# Editing a helical minibinder against a DUF4268 protein

This site posed two chemical problems at once. On the target, a DUF4268 domain-containing protein from the Terrabacteria group, a helical patch offered greasy side chains bordered by charges, while nearby strands and loops mixed aromatic rings with polar and charged groups. A binder had to cover the first without leaving the second short of hydrogen-bond partners.

Target sequence: MTTATAAAYQFRAGSTLQFYAPKRRKAQKQRGFLANCAYRLGIKDKNLIEPAVKFEVIEKPNDWTKEVKKSESANETQQQRYDYWVAFQDYAFQNAQFAKNFNRRKPSMDHWMNFSVGSSACHIAVSQIQKRNELDVELYISEDKDLFHSLFDNKDAIESDAALTFDWRELPERKASRIVIEKGVTFGDKSQWNAQFDWIIDVMLKMKNAFKKYL

Starting binder, 93 residues with three helices: DLDRPPTPAEKARERAKLANYRKVLAEVMQNILENYPDTPETRRLRAQAQALYDKAAEIANRIDEFTLGDIMDAVQRALDAIAEVLRQILALI

Predicted complex (target, then binder):
């Protein structure tokens, strides 16, 4: 099924036609690739799944445009998360040490945000776990069990240098591993936000500094 | 009723979507690398695809942290962002 094929590139000799045919065939192949991707993902965008054709074709409008219904409660939850992350970053980037160590990120509508630590293998994630009333700060290791074990071999030194105790989650049945510290909080009370942000900033700085020589 | 934890079947369903997204995104990143010149725009598109790949993996890893409504929304937002990457690649043709 993969003998695609010398036939696809056997053109009759013709100086001008041979030159132009590969460019046309390449563009057609790329449009086919994109249409295949859209099909496999269930994307219904007409421009992706029905590549343009030179010939005039009158097609009826497609009723497959799916209207995604989203509750007002879900929109409010996402807006609350977004507002929290905007406020966090506005506050945190006034701290000179934080600004030296981290870069602003697009605020998330998810319960977590990721910050780079100078390694492609991991990042720091900050999470609002609302149903457990917890803030989490963690080193998230995407797919590198050897790195996790290397860090774990130095656990006592890392925790001593950070002055923090982490929950070390290898997660052998998952691709990722996570090194977590949690704090109990009460969400929804904006008067507590600055204290929560101070804790997040402190933990993020300690974590980055304590782990960096092993990354 | 979307404000509850997903069931095991619902988690499996959403993980399957996310695995499919990562598979397609890996192919998209390779396609960009093989078929287009190395420019700031194509680097940006490949970086966007990589970020979406990583996001899909992270959503799957965190699936126990979601309500059913939250995971369905995060998965849909990921899909919408992938569609935008595909449209931007189409514009390069």
């Amino acid at each position: 099924m993969t003998t695609a094929t010398a036939a696809a590139y056997q053109f009759r000799a013709g100086s001008t036609l041979q030159f132009y045919a590969p460019k046309r065939r390449k563009a057609q192949k790329q449009r086919g690739f994109l249409a295949n991707c859209a099909y496999r993902l269930g994307i219904k965008d007409k421009n992706l799944i029905e590549p343009a054709v030179k010939f005039e074709v009158i097609e009826k409008p497609n009723d497959w445009t799916k209207e995604v219904k989203k509750s007002e409660s879900a929109n409010e939850t996402q807006q609350q998360r977004y507002d929290y992350w905007v406020a966090f970053q506005d506050y945190a980037f006034q701290n000179a040490q934080f600004a030296k160590n981290f870069n602003r990120r697009k605020p998330s509508m998810d319960h977590w945000m990721n910050f780079s630590v100078g390694s492609s293998a991991c990042h720091i994630a900050v999470s609002q776990i609302q149903k457990r009333n917890e803030l989490d700060v963690e080193l998230y290791i995407s797919e590198d069990k050897d790195l996790f074990h290397s860090l774990f071999d130095n656990k006592d030194a890392i925790e001593s240098d950070a002055a923090l105790t982490f929950d070390w989650r290898e997660l052998p049945e998952r691709k990722a591993s996570r090194i977590v510290i949690e704090k109990g909080v009460t969400f929804g009370d904006k008067s507590q936000w600055n204290a929560q942000f101070d804790w997040i900033i402190d933990v993020m700085l300690k974590m980055k500094n304590a782990f960096k020589k092993y990354l | 009723d979307l404000d509850r934890p997903p069931t095991p079947a619902e988690k499996a369903r959403e993980r399957a979507k996310l695995a499919n997204y990562r598979k397609v995104l890996a192919e998209v990143m390779q396609n960009i690398l093989e078929n287009y010149p190395d420019t700031p725009e194509t680097r940006r598109l490949r970086a966007q695809a990589q970020a979406l790949y990583d996001k899909a993996a992270e959503i799957a890893n965190r699936i126990d942290e979601f309500t059913l409504g939250d995971i369905m929304d995060a998965v849909q937002r990921a899909l919408d962002a992938i569609a935008e990457v595909l449209r931007q690649i189409l514009a390069l043709i």

All structures and binding effects described here were computed, and none was measured. Each variant was made from the parent, meaning the best design up to that point.

## Glu27→Phe

In the binder's first helix, Glu27 lay against target Phe33 and formed a salt bridge with target Arg40. Phenylalanine here reduced predicted binding. The ring touched target Phe33 and Cys37, but the salt bridge was gone and binder Val28 and Asn31 lost contacts. The added hydrophobic surface apparently could not repay those losses.

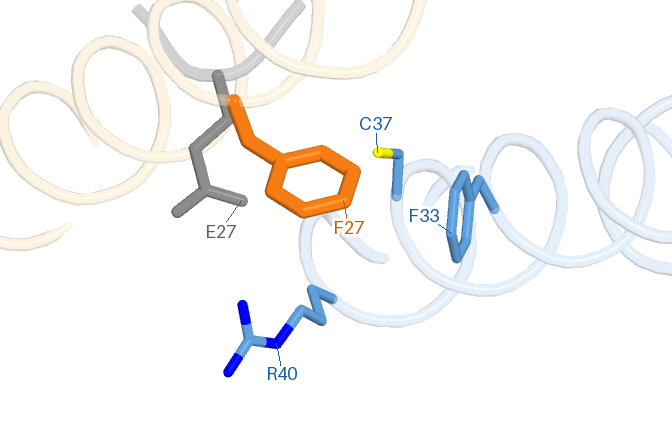
Glu27→Phe near target Phe33, Cys37 and Arg40, with the old side chain gray, the new one orange and target residues blue. In every panel, a dashed line is a polar contact in that particular model; some don't hold up in repeat predictions, and the text doesn't count them.

## Asn31→His

One turn along, binder Asn31 hydrogen-bonded to target Gln30 and touched Phe33. With histidine, predicted binding was essentially unchanged, and the parent stayed. His31 met both residues without the hydrogen bond, suggesting that bond was dispensable.

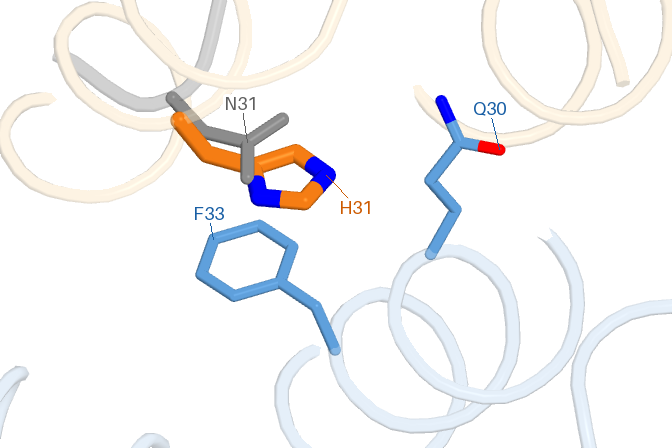
Asn31→His beside target Gln30 and Phe33.

## Phe66→Ala

Phe66, in a binder loop, rested against target His111 and Trp112. Trimming it to alanine left predicted binding about the same. Ala66 only grazed His111, so the ring had probably contributed little despite its size.

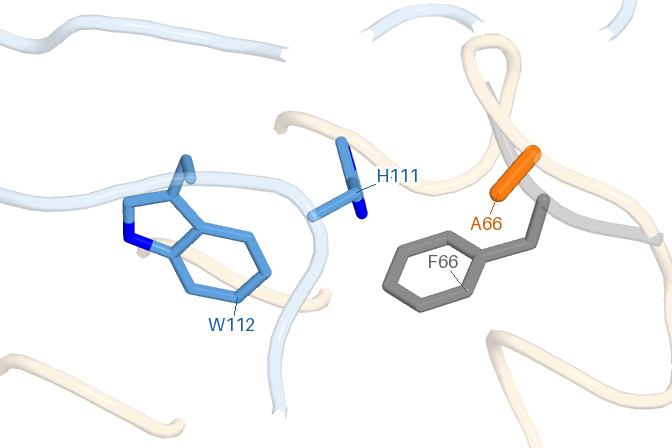
Phe66→Ala with target His111 and Trp112.

## Glu58→Leu + Arg62→Asn

Both original residues sat in the binder's second helix, against target Trp112. Glu58 hydrogen-bonded to target Trp112, Asn114 and His123, while Arg62 bonded to target Ser127 and paired with Glu138. The double edit was computed to be unfavorable. Neither replacement held a lasting contact, and the binder shifted. Losing this polar network was the likely cause, though the blame could not be divided.

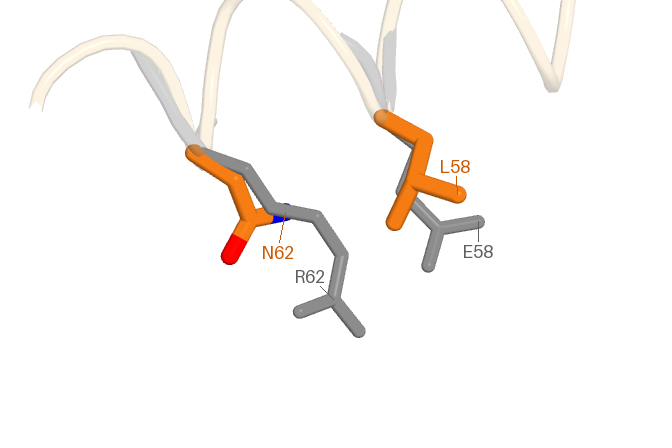
Glu58→Leu + Arg62→Asn, with the old binder overlaid on the new pose.

## Asp1→Asn + Leu33→Ala

Neither Asp1, at the binder's tip, nor Leu33, in its first helix, consistently touched the target. Predicted binding was effectively unchanged. The replacements also stayed clear of the interface, which probably explained the indifference.

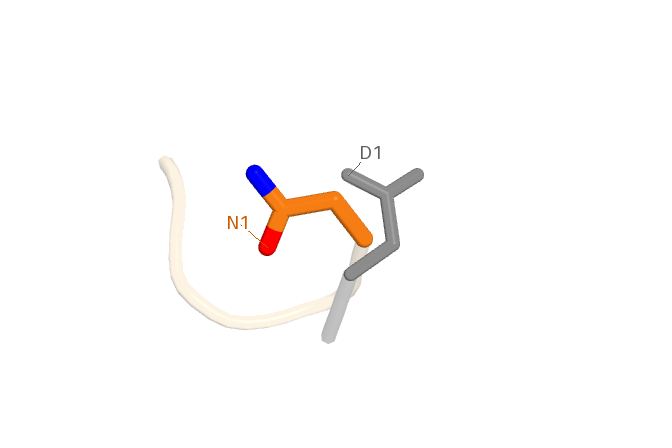
Asp1→Asn, with no target residue close enough to draw.

## Glu58→Met + Ile93→Asp

Binder Glu58 held its hydrogen bonds to the target's strands, and the terminal Ile93 leaned on target Ala27, Gln30 and Arg31. Together these edits greatly reduced predicted binding. The binder moved, Met58 merely brushed Trp112, and Asp93 retained only Ala27. Lost hydrogen bonds at one position and lost packing at the other could both have mattered.

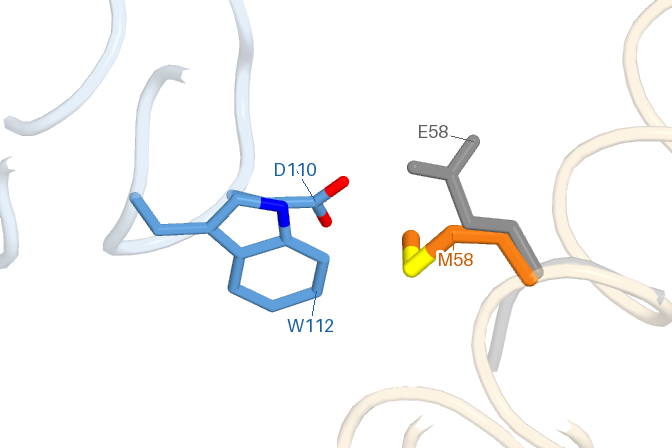
Glu58→Met near target Asp110 and Trp112, with the old binder overlaid on the new pose.

## Leu90→Glu

In the binder's third helix, Leu90 nestled among target Arg31, Leu34, Asn47 and Leu48. Glutamate left predicted binding roughly unchanged. It kept the Leu34 contact and formed a salt bridge with Arg31, which may have offset the packing it gave up.

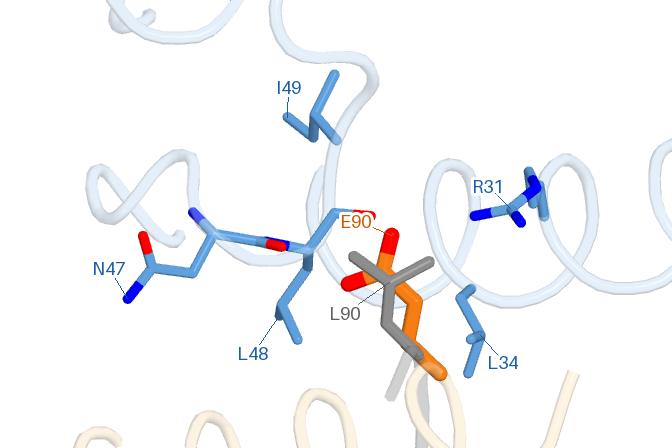
Leu90→Glu among target Arg31, Leu34, Asn47 and Leu48.

## Asn20→Gly + Ile59→Leu

Asn20, in the binder's first helix, hydrogen-bonded to the backbone of target Arg40, and Ile59, in its second, touched target Trp112. Predicted binding was reduced. Leu59 still reached Trp112, but Gly20 lost the bond and scarcely met target Leu41. That loss, or glycine's tendency to loosen helices, could have been responsible, although neither edit was tested alone.

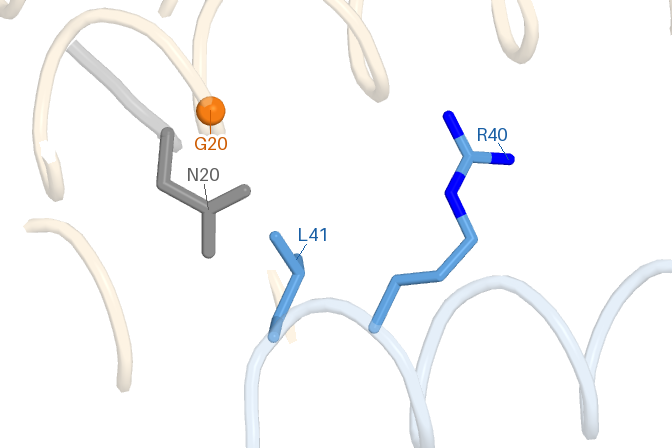
Asn20→Gly beside target Arg40 and Leu41.

## Glu27→Ile + Ala83→Asn

Binder Glu27 paired with target Arg40, while Ala83, in the third helix, sat against target Ile43. This combination was computed to be unfavorable. Ile27 contacted target Cys37, Arg40 and Leu41, and Asn83 found no stable partner. As with phenylalanine at 27, the missing salt bridge was a plausible cause, but the second edit may have contributed.

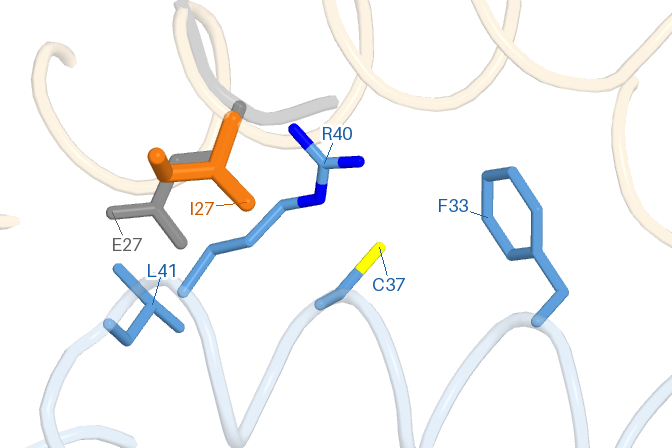
Glu27→Ile with target Phe33, Cys37, Arg40 and Leu41.

## Asp64→Tyr + Leu86→Val

Asp64, in the binder's second helix, skimmed target Lys131 and Arg174. Leu86, in its third, fitted among target Leu34, Cys37, Ala38 and Leu48. The variant showed sharply reduced predicted binding. Tyr64 gained contacts with target Arg174 and Arg178, whereas Val86 reached only Leu34. Valine probably underfilled the hydrophobic patch, though removing an acid near positive charges may also have hurt.

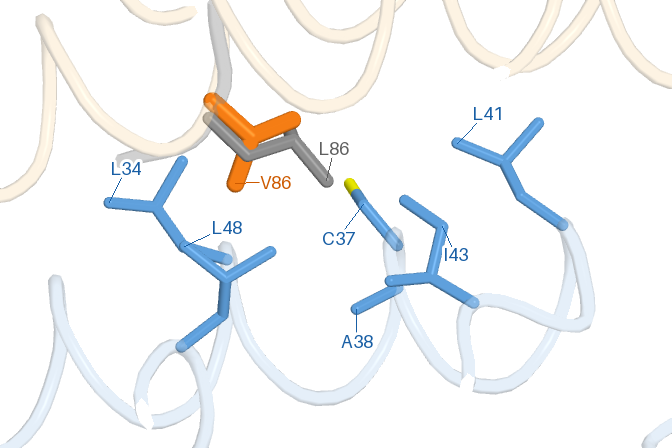
Leu86→Val amid target Leu34, Cys37, Ala38 and Leu48.

## Asn31→Tyr + Glu58→Val

These edits replaced binder Asn31, a partner of target Gln30, and binder Glu58, bonded to target Trp112, Asn114 and His123. They were computed to be strongly unfavorable. The binder could not be placed reliably, so no contacts explained the result. Since histidine at 31 had been tolerated, suspicion fell on losing Glu58, without clearing the bulkier tyrosine.

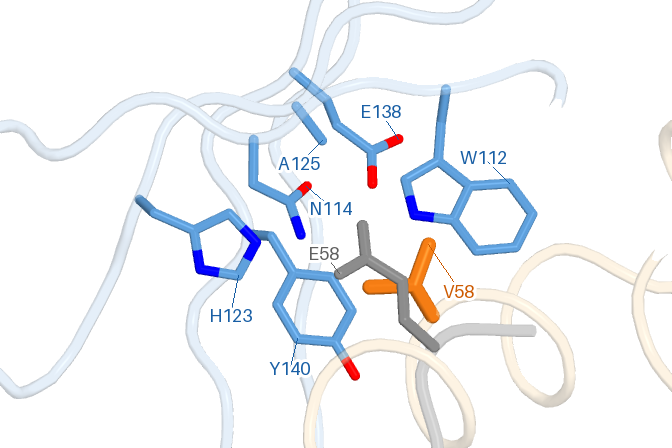
Glu58→Val with target Trp112, Asn114, His123 and Tyr140.

## Val24→Met + Ala57→Leu

Val24, in the binder's first helix, touched target Cys37, Arg40 and Leu41, and Ala57, in its second, hardly reached target Tyr140. Enlarging both left predicted binding about unchanged. Met24 kept the same neighbors and Leu57 met target Lys175, so the extra bulk seemed to fit without helping.

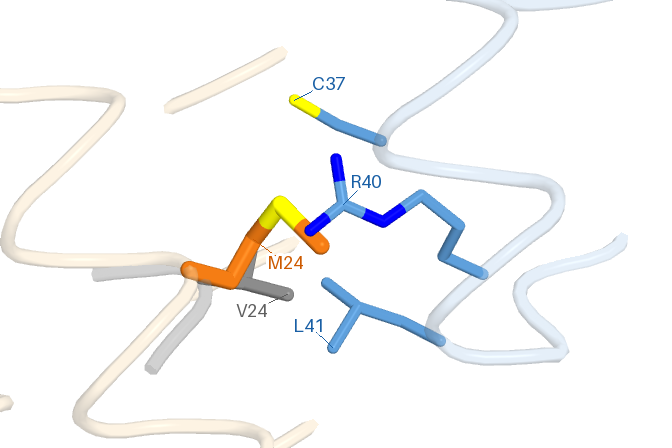
Val24→Met against target Cys37, Arg40 and Leu41.

## Tyr36→Phe

Tyr36, in a binder loop, lay against target Gln30 and hydrogen-bonded to it. Removing its hydroxyl was computed to be about neutral. Phe36 preserved the ring contact, again suggesting that a single bond to Gln30 was worth little.

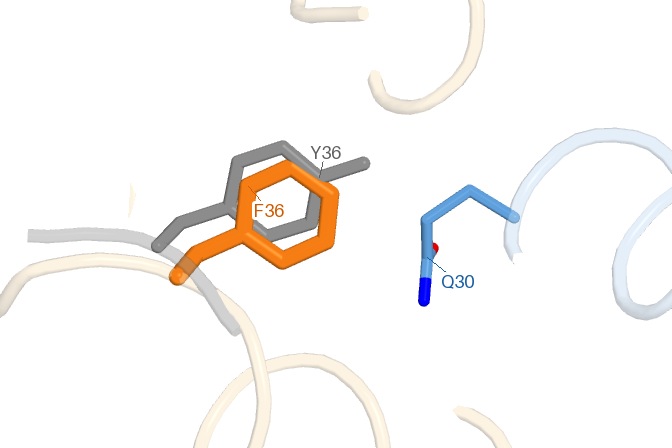
Tyr36→Phe beside target Gln30.

## Arg87→Phe

Arg87, in the binder's third helix, formed a salt bridge with target Asp45 and touched Leu48. Predicted binding held roughly steady with phenylalanine. The ring spread across target Asp45, Asn47 and Leu48, perhaps making up in packing what it lost in charge pairing.

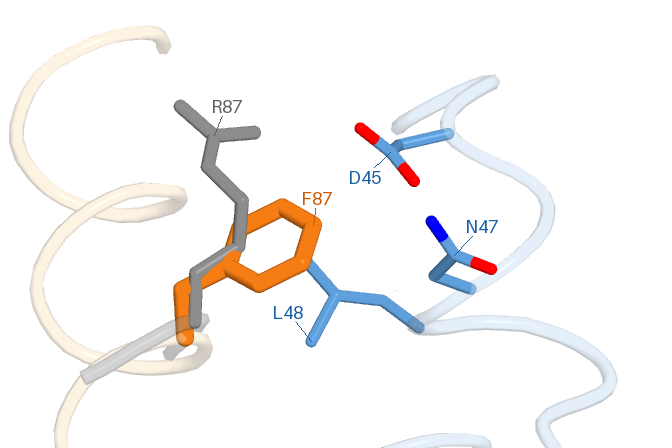
Arg87→Phe near target Asp45, Asn47 and Leu48.

## Leu79→Val

Earlier in that helix, binder Leu79 contacted target Leu41 and Ile43. Shortening it left predicted binding essentially unchanged, so the starting design remained the parent. Val79 kept only Ile43, but binder Ile82 picked up Leu41 and may have compensated.

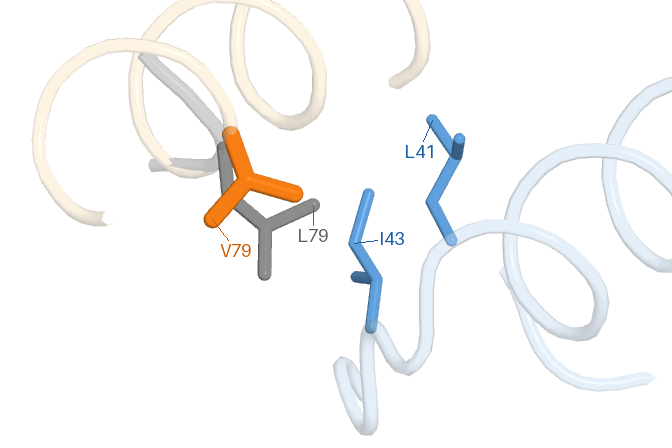
Leu79→Val with target Leu41 and Ile43.

## Ala60→Asp

Ala60, in the binder's second helix, had no persistent partner on the target. Aspartate improved predicted binding, and this variant became the parent. Asp60 made a backbone hydrogen bond with target Arg174. Its charge probably also suited the target's Arg174 and Lys175 loop, which lay close to the binder's own positive Arg15 and Arg22.

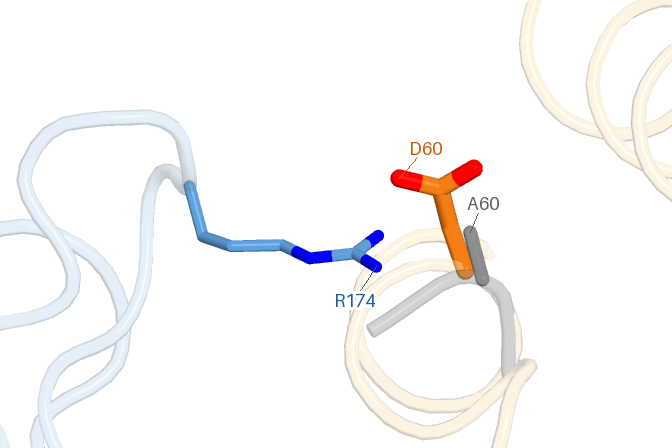
Ala60→Asp beside target Arg174.

## Ile59→Met + Asn61→Asp

Flanking the new Asp60, binder Ile59 touched target Trp112, while binder Asn61 hydrogen-bonded to target Tyr140 and contacted Ala176. Predicted binding improved, and both edits were kept. Met59 stayed against Trp112. Asp61 retained both partners and added a backbone hydrogen bond with target Arg178, although binder Arg62 lost its bond to target Ser127. Another acid near this basic region plausibly helped, but methionine's share could not be separated.

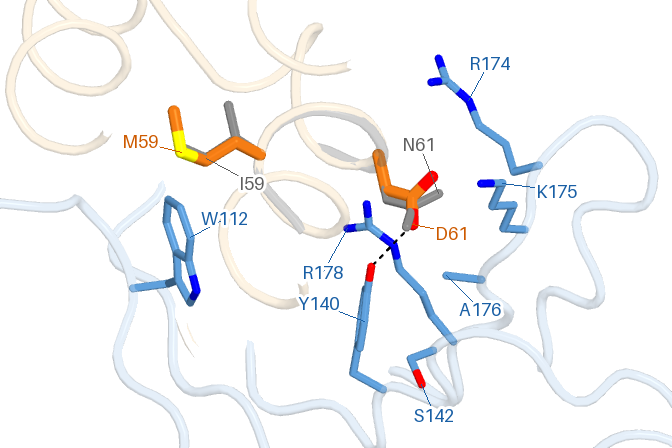
Ile59→Met + Asn61→Asp with target Trp112, Tyr140, Ala176 and Arg178.

## Ala60→Asp + Ile59→Met + Asn61→Asp together

The best design carried these three edits, and its predicted binding was greatly improved over the start. Its confidently modelled interface also included a salt bridge between the unedited binder Asp64 and target Arg174.

Final sequence: DLDRPPTPAEKARERAKLANYRKVLAEVMQNILENYPDTPETRRLRAQAQALYDKAAEMDDRIDEFTLGDIMDAVQRALDAIAEVLRQILALI

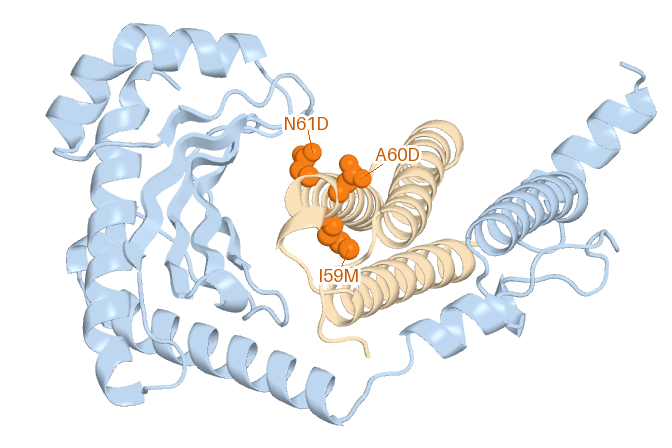
The whole final complex, with the target pale blue, the binder pale orange and side chains that differ from the start as orange spheres.

## What this target wants from a binder

The predictions favored an acidic second helix facing the target's strands and the basic stretch from Arg174 to Arg178. Aspartate at binder position 60 helped on its own, and Asp61 helped in combination with Met59, which kept a hydrophobic contact with target Trp112. They also favored keeping binder Glu58 for its hydrogen bonds. Every variant with a hydrophobic residue there fared worse, although each carried a second edit.

On the target's helical patch, the predictions favored binder Glu27 opposite target Arg40 and, on evidence from a paired edit, a full-sized leucine at 86. Paired edits likewise argued tentatively for retaining binder Asn20, Arg62, Asp64, Ala83 and Ile93, while positions 31, 36, 66, 79, 87 and 90 each tolerated a single substitution. The main thing to avoid was trading well-partnered acids for hydrophobic side chains, which never improved predicted binding.